Changes to a nanobody against a YCII-related domain protein from Phycisphaerae

The surface this nanobody covers on the YCII-related domain-containing protein from Phycisphaerae runs along one side of a helix, where nonpolar side chains lie among polar and acidic ones. It continues across a neighboring strand to a proline-rich stretch and a nearby loop. None of these binders has been made or assayed, so every structure and outcome here is a computed prediction.

Target sequence, possibly one domain of the protein: MPQFICFLEPSRPDLPENPSASETSAIDAHFAYYQKLLDKGSLHLAGRTHEPPYVGIMIYEAPTKEDAISIAAQDPAITKGVLKARVQVFQTALKQGD

Starting nanobody: QVQLVETGGGLVQPGGSLKLSCAASGSTGSLYIMGWYRQAPGKQRELVATMLGNRPRYSEDSVKGRFTISRDNAKNTVYLQMNSLKPEDTAVYYCNAKLYARVNAEYWGQGTQVTVSS

In silico complex, binder last:
Amino acid sequence: MPQFICFLEPSRPDLPENPSASETSAIDAHFAYYQKLLDKGSLHLAGRTHEPPYVGIMIYEAPTKEDAISIAAQDPAITKGVLKARVQVFQTALKQGD
Amino acid sequence: QVQLVETGGGLVQPGGSLKLSCAASGSTGSLYIMGWYRQAPGKQRELVATMLGNRPRYSEDSVKGRFTISRDNAKNTVYLQMNSLKPEDTAVYYCNAKLYARVNAEYWGQGTQVTVSS
């Protein structure tokens, strides 16, 4: 199945340092959404930088690029405008074993 | 905003077992790392085990062979099953957690004493 990478950027640059209550709620829902994708086996890896510039990544499978974009668009942090998403076709070249 | 409460410590003979629990309360919606550290008298606090999501990691093979970390995400609780306890396991055991929603949001419990009498 094709792989994709989603780059996630905060809508404001310092958001991860001091999120508002509503931004925190959106990021909590976003984390739960990716946990569900992980449990289904479609998400391979998710994480974020711990220093500026802040960016998150999600590496996942989808049948098409259109489906991959739809998966990112359903992220609560994207729908609430807390993060911005950019989706690209991706290919894992090297990976440590489970 | 996050409070961690450890339970399950106590006095046990060598070879015995204990199960530690740490329950998180407050704004816990994205606790992505939870784990256990310990500090023996006169020593620095050291990592015992962590959970990154549901993936365990142990500080060394001897701990991994005797200790098992697990997590109940619905209860925001992390456990440490300690078997085959030795006098050198005597320490205060501290729960640690990190919140995903804010960078550098790290929390510590007050600790629970584990004493393995020789």

Residues are numbered sequentially along each chain, not by an antibody scheme. At the start, the binder's CDR3 supplies most of the interface, with Tyr100 through Val103 lying against the target's Pro16, Glu17, Pro19, Thr24, Ile27, Phe31, Arg48 and Tyr54. In CDR1, Ser30 and Tyr32 meet the target's helix around Asp28 and Phe31. In CDR2, Arg55 forms a salt bridge with the target's Asp98.

Design 1. L99R replaces a CDR3 leucine that only grazes the target's Arg48. Computed binding is essentially unchanged, and the starting nanobody remains the best design so far. The arginine forms a salt bridge with the target's Asp28, while the binder's Tyr100 loses its packing against Ile27. The gain and the loss may cancel.

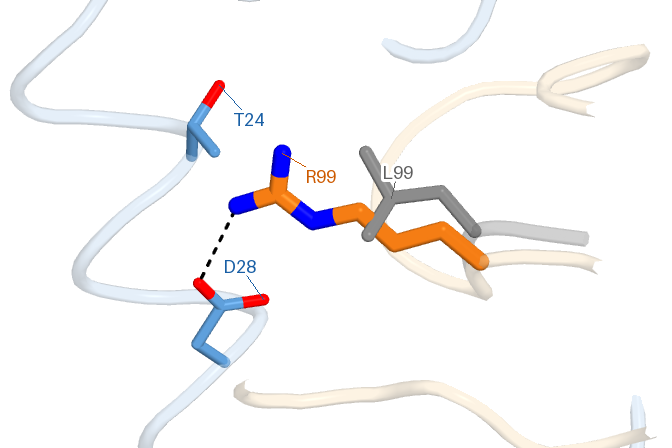
L99R near the target's Thr24 and Asp28, with the old side chain gray, the new one orange and target residues blue. Throughout, dashed lines are the polar contacts of just the one model drawn; the discussion ignores those that don't recur across predictions.

Design 2. V103S changes a CDR3 valine that packs against the target's Pro16, Glu17 and Tyr54 and shares a backbone hydrogen bond with Pro16. The modelled interaction gets much weaker. Serine keeps the Pro16 contacts and hydrogen-bonds to Arg48, but no longer packs against Glu17 or Tyr54. The binder's Arg102 trades its packing on Glu17 for a hydrogen bond to that residue's backbone. The new polar contacts apparently cannot replace valine's nonpolar bulk.

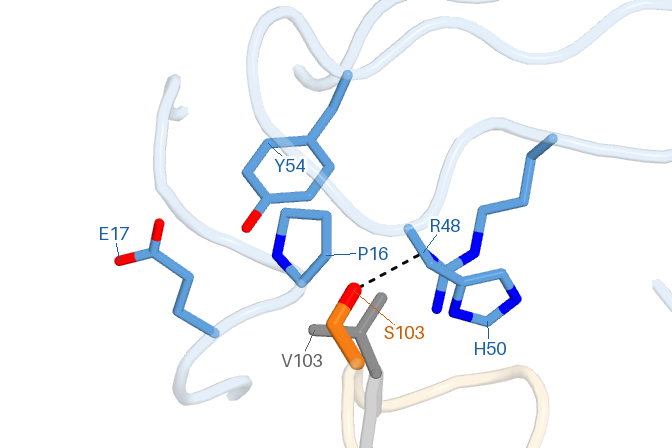
V103S with the target's Pro16, Glu17, Arg48, His50 and Tyr54.

Design 3. R102M alters the adjacent CDR3 arginine, which lies against the target's Glu17 and Pro19. This design is a far poorer predicted binder. Methionine holds on to Pro19 alone, and the binder's Val103 comes away from Tyr54. Although long and flexible like arginine, methionine lacks the positive charge and hydrogen-bond donors that probably suit a place beside a glutamate.

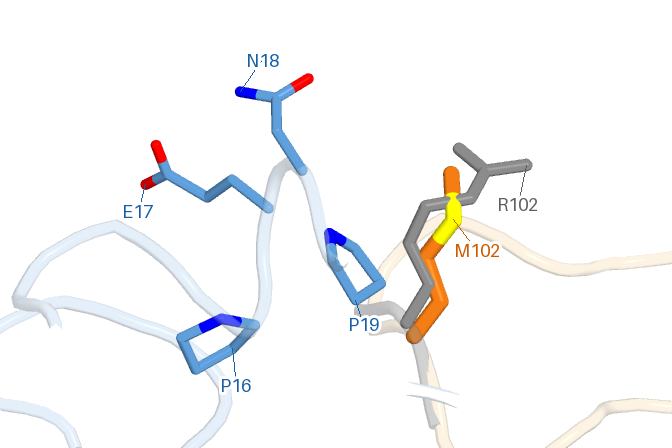
R102M beside the target's Pro16, Glu17, Asn18 and Pro19.

Design 4. G29M adds a side chain in CDR1, where the glycine makes only slight contact with the target's Asp28. The design performs about as well in silico as the start, and the change is not kept. Methionine finds no stable partner, but other contacts shift. The binder's Ser30 lets go of Asp28 and Phe31, while its Leu31 packs on Asp28 and its Asn54 hydrogen-bonds to Asp39. These shifts seem to balance.

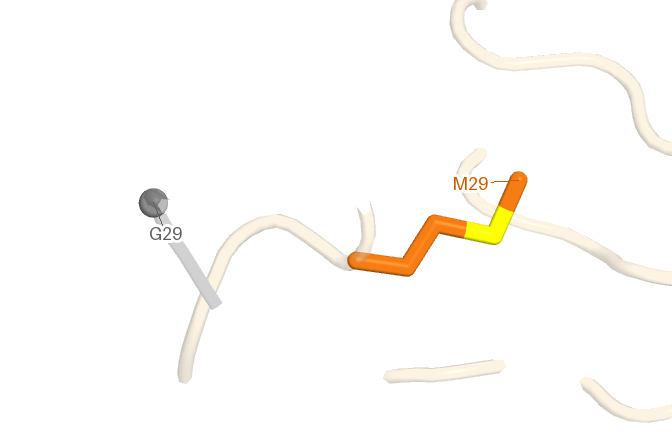
G29M, with the old binder laid onto the new pose and no target residue near enough to draw.

Design 5. A101F puts an aromatic ring in place of the CDR3 alanine that rests against the target's Thr24 and Ile27. Computed binding goes down sharply. The binder can no longer be placed reliably on the target, so no new contacts can be trusted. A likely explanation is that a space suited to a methyl group cannot hold a ring.

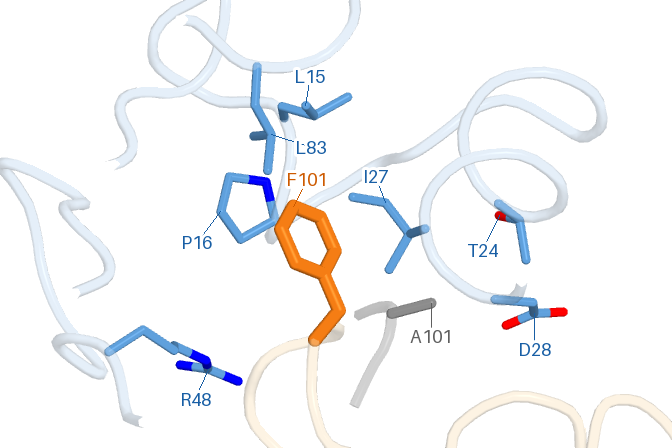
A101F among the target's Leu15, Pro16, Thr24, Ile27, Asp28, Arg48 and Leu83.

Design 6. Y32Q exchanges a CDR1 tyrosine that packs against the target's Phe31. The design outperforms the start in silico and becomes the best design so far. Glutamine still packs on Phe31, and CDR2 engages the helix: the binder's Leu52 meets Phe31, and its Asn54 packs against Gln35 with a backbone hydrogen bond. The binder's Ser30 loses its hydrogen bond to Asp28 and its Phe31 contact, and Arg102 stops packing on Glu17. The slimmer side chain may let CDR2 settle closer, outweighing those losses.

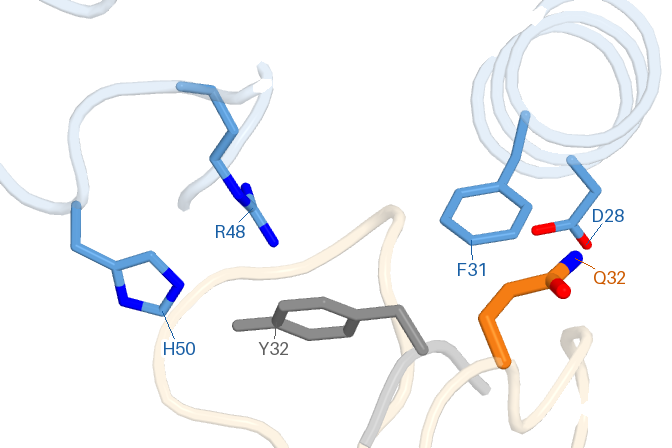
Y32Q with the target's Asp28, Phe31, Arg48 and His50.

Design 7. A101L, made with Y32Q now in place, substitutes leucine for the alanine against the target's Thr24 and Ile27. It underperforms the best design so far by a wide margin in silico. As with phenylalanine, no dependable bound arrangement emerges. Leucine's chemistry should suit a neighbor like Ile27, so its size is the more probable obstacle.

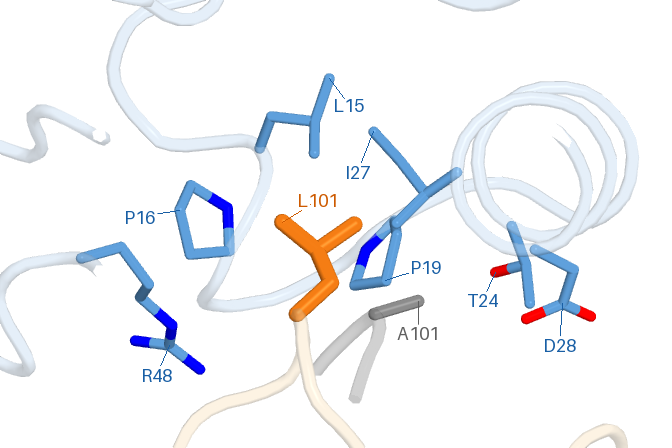
A101L among the target's Leu15, Pro16, Pro19, Thr24, Ile27, Asp28 and Arg48.

Design 8. N54S shortens a CDR2 asparagine that, in the best design so far, packs against the target's Gln35, makes a backbone hydrogen bond with it, and hydrogen-bonds to Asp39. The modelled interaction gets weaker. Serine merely brushes Gln35, and the hydrogen bonds are gone. It is polar too, but probably too short to span these neighboring turns of the helix.

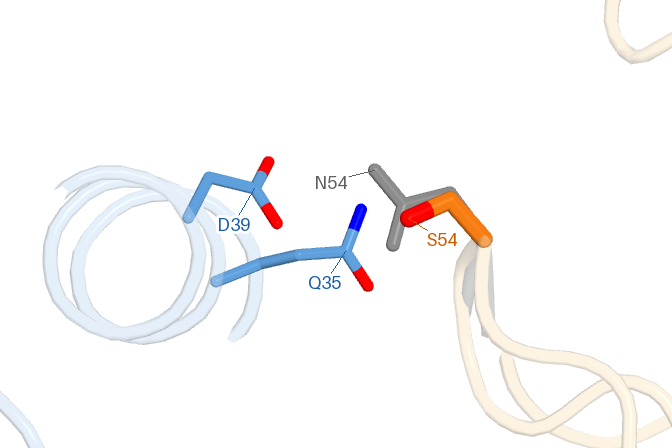
N54S opposite the target's Gln35 and Asp39.

Design 9. Y100D replaces the CDR3 tyrosine that packs against the target's Ile27, Phe31 and Arg48 and makes a backbone hydrogen bond with Arg48. The result is a much poorer predicted binder, and its position on the target is too uncertain to assign contacts. Aspartate might in principle pair with Arg48, but it removes a broad ring and brings a charge to a largely nonpolar patch near the acidic Asp28. Either could account for the drop.

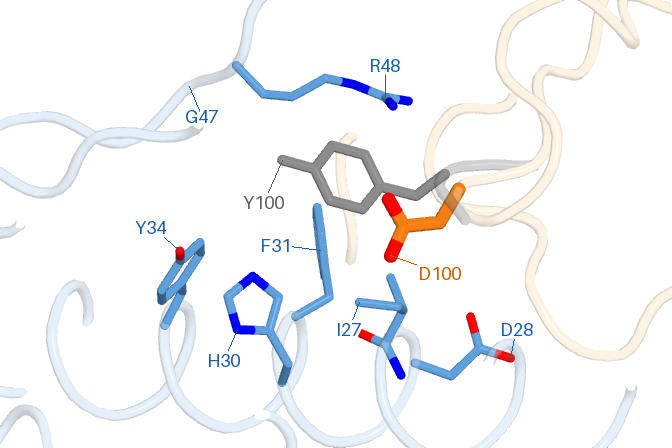
Y100D, with the variant laid onto the earlier design's pose, among the target's Ile27, Asp28, His30, Phe31, Tyr34, Gly47 and Arg48.

Design 10. N54F tries an aromatic side chain in place of the asparagine that links the target's Gln35 and Asp39. Computed binding goes down. Phenylalanine makes only glancing contact with Gln35, and its ring cannot donate a conventional hydrogen bond to Asp39. Taken with serine, this suggests the position needs both polarity and sufficient reach.

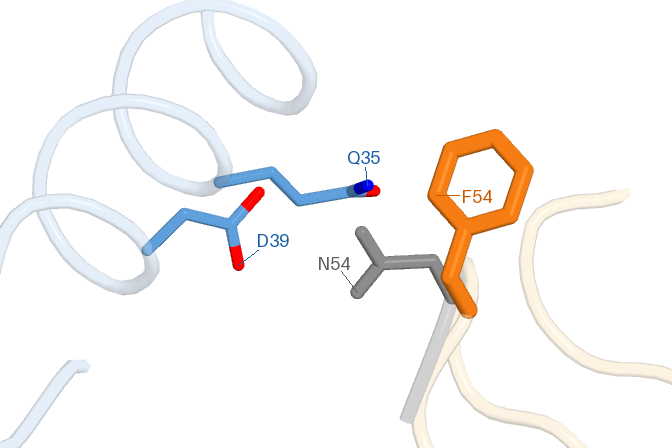
N54F opposite the target's Gln35 and Asp39.

Design 11. L99R returns, this time alongside Y32Q, again replacing a leucine that hardly reaches the target's Arg48. The modelled interaction gets stronger, and the best design so far now carries both changes. The arginine itself only grazes Arg48, without the salt bridge seen in design 1. What appears instead is a hydrogen bond from the binder's Gln32 to the target's Asp28. The benefit may therefore be indirect, through the positioning of a glutamine that design 1 lacks.

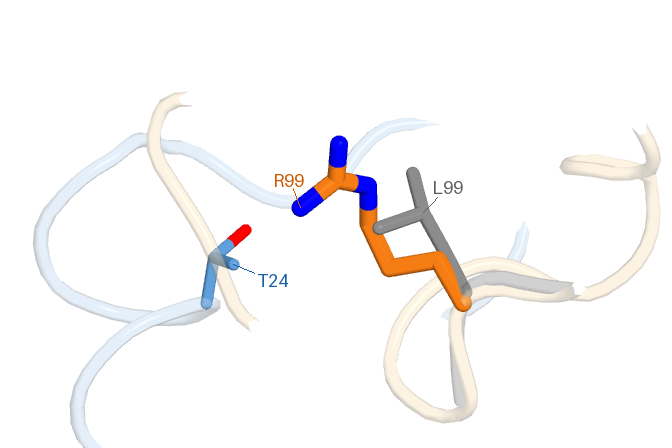
L99R near the target's Thr24.

Design 12. V103Y enlarges the valine, which now packs against the target's Pro16, Glu17 and His50 and makes backbone hydrogen bonds with Pro16 and His50. In silico, the design underperforms severely. Tyrosine keeps the bond to Pro16, packs on Pro16, Arg48, His50 and Tyr54, and hydrogen-bonds to the backbone of Thr49. Elsewhere, the binder's Asn54 loses its backbone hydrogen bond to Gln35, and Arg102 loses its bond to the Glu17 backbone. Fitting the ring probably shifts the binder at the expense of other contacts.

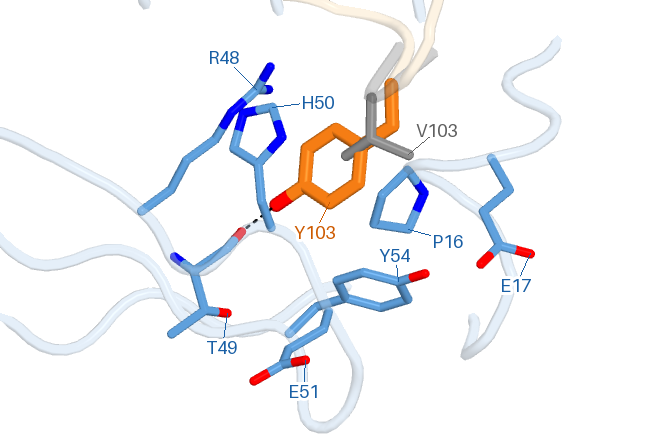
V103Y with the target's Pro16, Glu17, Arg48, Thr49, His50, Glu51 and Tyr54.

Design 13. N54S is repeated with both Y32Q and L99R present, where the asparagine still engages the target's Gln35 and Asp39. The design is a poorer predicted binder than the best design so far. Serine now makes no lasting contact with the target. Seeing the loss in both backgrounds supports the idea that asparagine's reach matters.

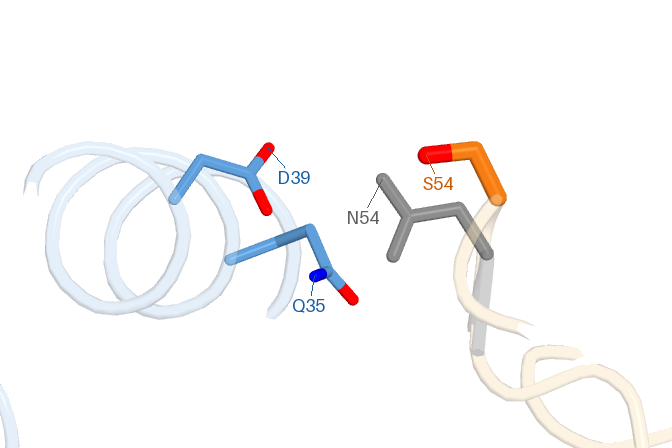
N54S with the target's Gln35 and Asp39.

Design 14. G53I places a branched side chain at a CDR2 glycine that lightly touches the target's Phe31 and Gln35. Computed binding goes down steeply. Isoleucine does pack against both residues, but the binder's adjacent Asn54 loses all its contacts with Gln35 and Asp39. The added bulk may hold the loop off the helix, or the loop may need a backbone shape that glycine adopts more easily.

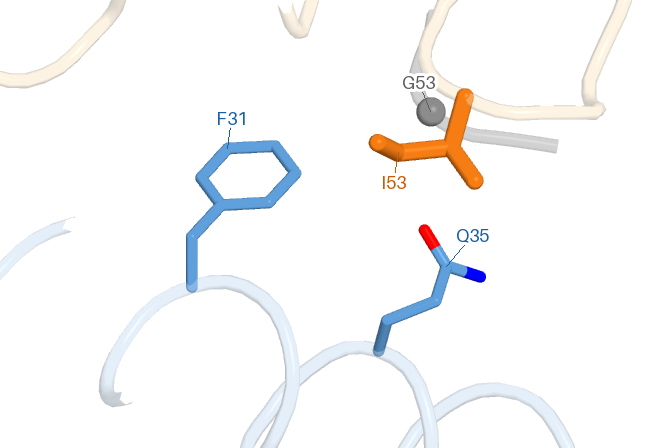
G53I facing the target's Phe31 and Gln35.

Design 15. R55W swaps out a CDR2 arginine that, in the best design so far, packs on the target's Leu38 and forms a salt bridge with Asp39. The modelled interaction becomes far weaker. Tryptophan settles on no target residue, and the binder's Asn54 also loses its hydrogen bond to Asp39. Arginine likely suits this spot because its aliphatic stem can lie on the leucine while its charged tip reaches the aspartate.

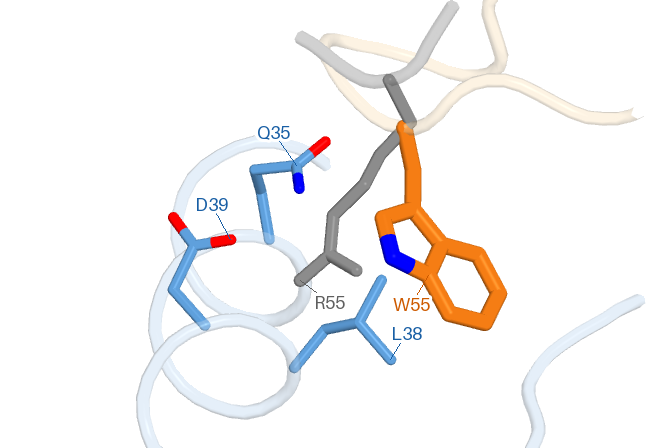
R55W near the target's Gln35, Leu38 and Asp39.

Design 16. V103I adds a single carbon to the valine that sits against the target's Pro16, Glu17 and His50. Computed binding stays about level, so the best design so far keeps valine. Isoleucine preserves the backbone hydrogen bond to Pro16 and packs on Pro16, His50 and Tyr54, though the Glu17 packing and the hydrogen bond with His50 lapse. Set beside serine and tyrosine, this suggests that a modestly sized, branched nonpolar side chain matters more than its exact partners.

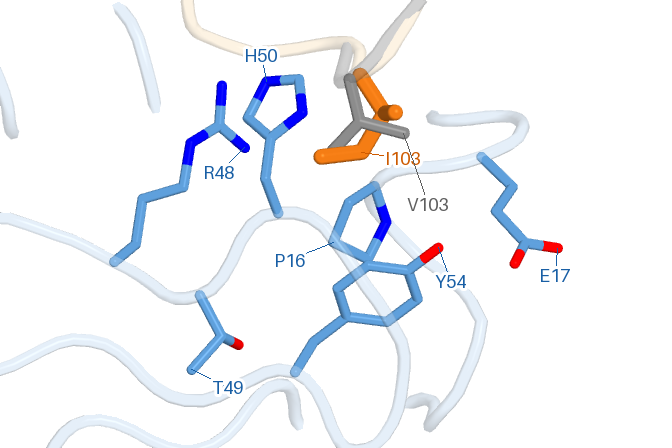
V103I with the target's Pro16, Glu17, Arg48, Thr49, His50 and Tyr54.

Design 17. A101G removes the methyl group that contacts the target's Thr24 and Ile27. The design underperforms in silico. Glycine only skims Pro16, Pro19, Ile27 and Arg48, and the binder's Arg102 loses its hydrogen bond to the Glu17 backbone. The methyl probably fills a small hollow, and the loop may also be looser without it.

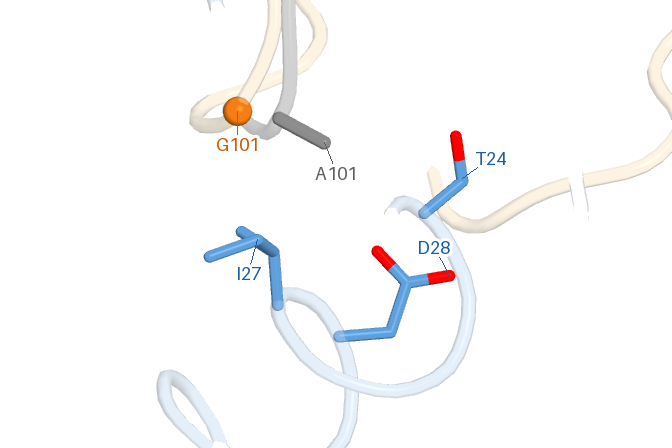
A101G beside the target's Thr24, Ile27 and Asp28.

Design 18. A101I sets isoleucine at the same position, where alanine packs on the target's Thr24 and Ile27. This is a markedly poorer predicted binder, by a large margin. Isoleucine packs against Leu15, Pro19 and Ile27 and makes a backbone hydrogen bond with Arg48, but leaves Thr24. The binder also loses Ser30's packing on Asp28, Asn54's hydrogen bond to Asp39 and Arg102's bond to the Glu17 backbone. Excess bulk here seems to displace all three loops.

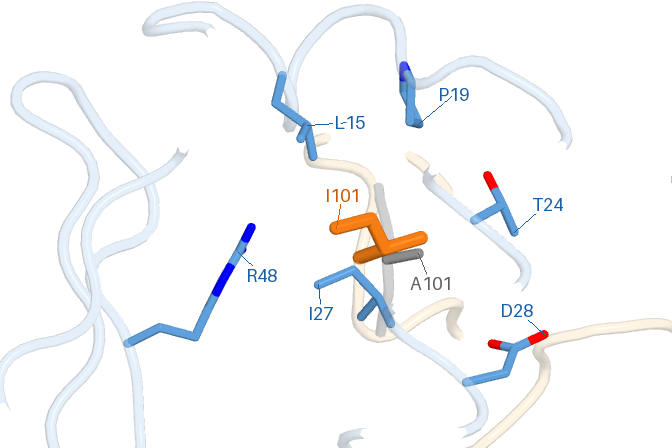
A101I among the target's Leu15, Pro19, Thr24, Ile27, Asp28 and Arg48.

The best design overall is design 11, which carries Y32Q and L99R. It is a better predicted binder than the starting nanobody, though its interface is modelled with only moderate confidence.

Final nanobody: QVQLVETGGGLVQPGGSLKLSCAASGSTGSLQIMGWYRQAPGKQRELVATMLGNRPRYSEDSVKGRFTISRDNAKNTVYLQMNSLKPEDTAVYYCNAKRYARVNAEYWGQGTQVTVSS

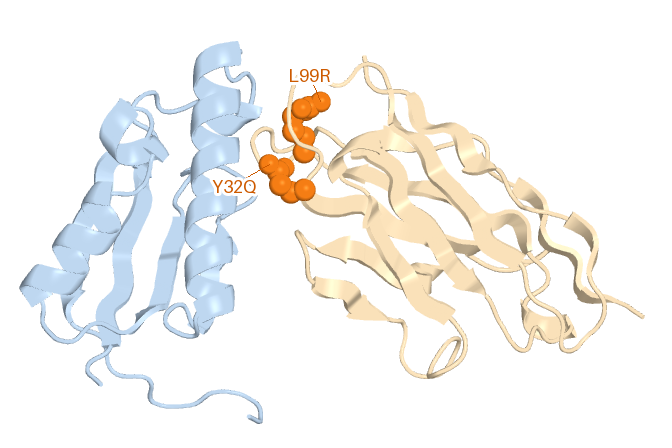
The final complex, with the target pale blue, the binder pale orange and side chains that differ from the start as orange spheres.

Against this target, the predictions favor a closely fitted CDR3. Binder position 100 suits tyrosine, spread across the target's Ile27, Phe31 and Arg48. Position 101 prefers alanine against Thr24 and Ile27, over both glycine and the larger side chains tried. Position 102 suits arginine beside Glu17 and Pro19, and position 103 takes valine or isoleucine against Pro16 and His50.

Along the target's helix, the predictions favor polar side chains with enough reach. The binder's Gln32 lies on Phe31 and hydrogen-bonds to Asp28, and arginine at 99 helps when that glutamine is present. In CDR2, glycine at 53 appears to leave room for Asn54 to engage Gln35 and Asp39, while Arg55 covers Leu38 and pairs with Asp39.

The changes to avoid, on these predictions, are added bulk at binder positions 53 and 101, aspartate at 100, serine or tyrosine at 103, a shorter or aromatic side chain at 54, and nonpolar replacements for the arginines at 55 and 102. A larger side chain that gains local contacts can cost hydrogen bonds elsewhere, so each change is best judged across the whole interface.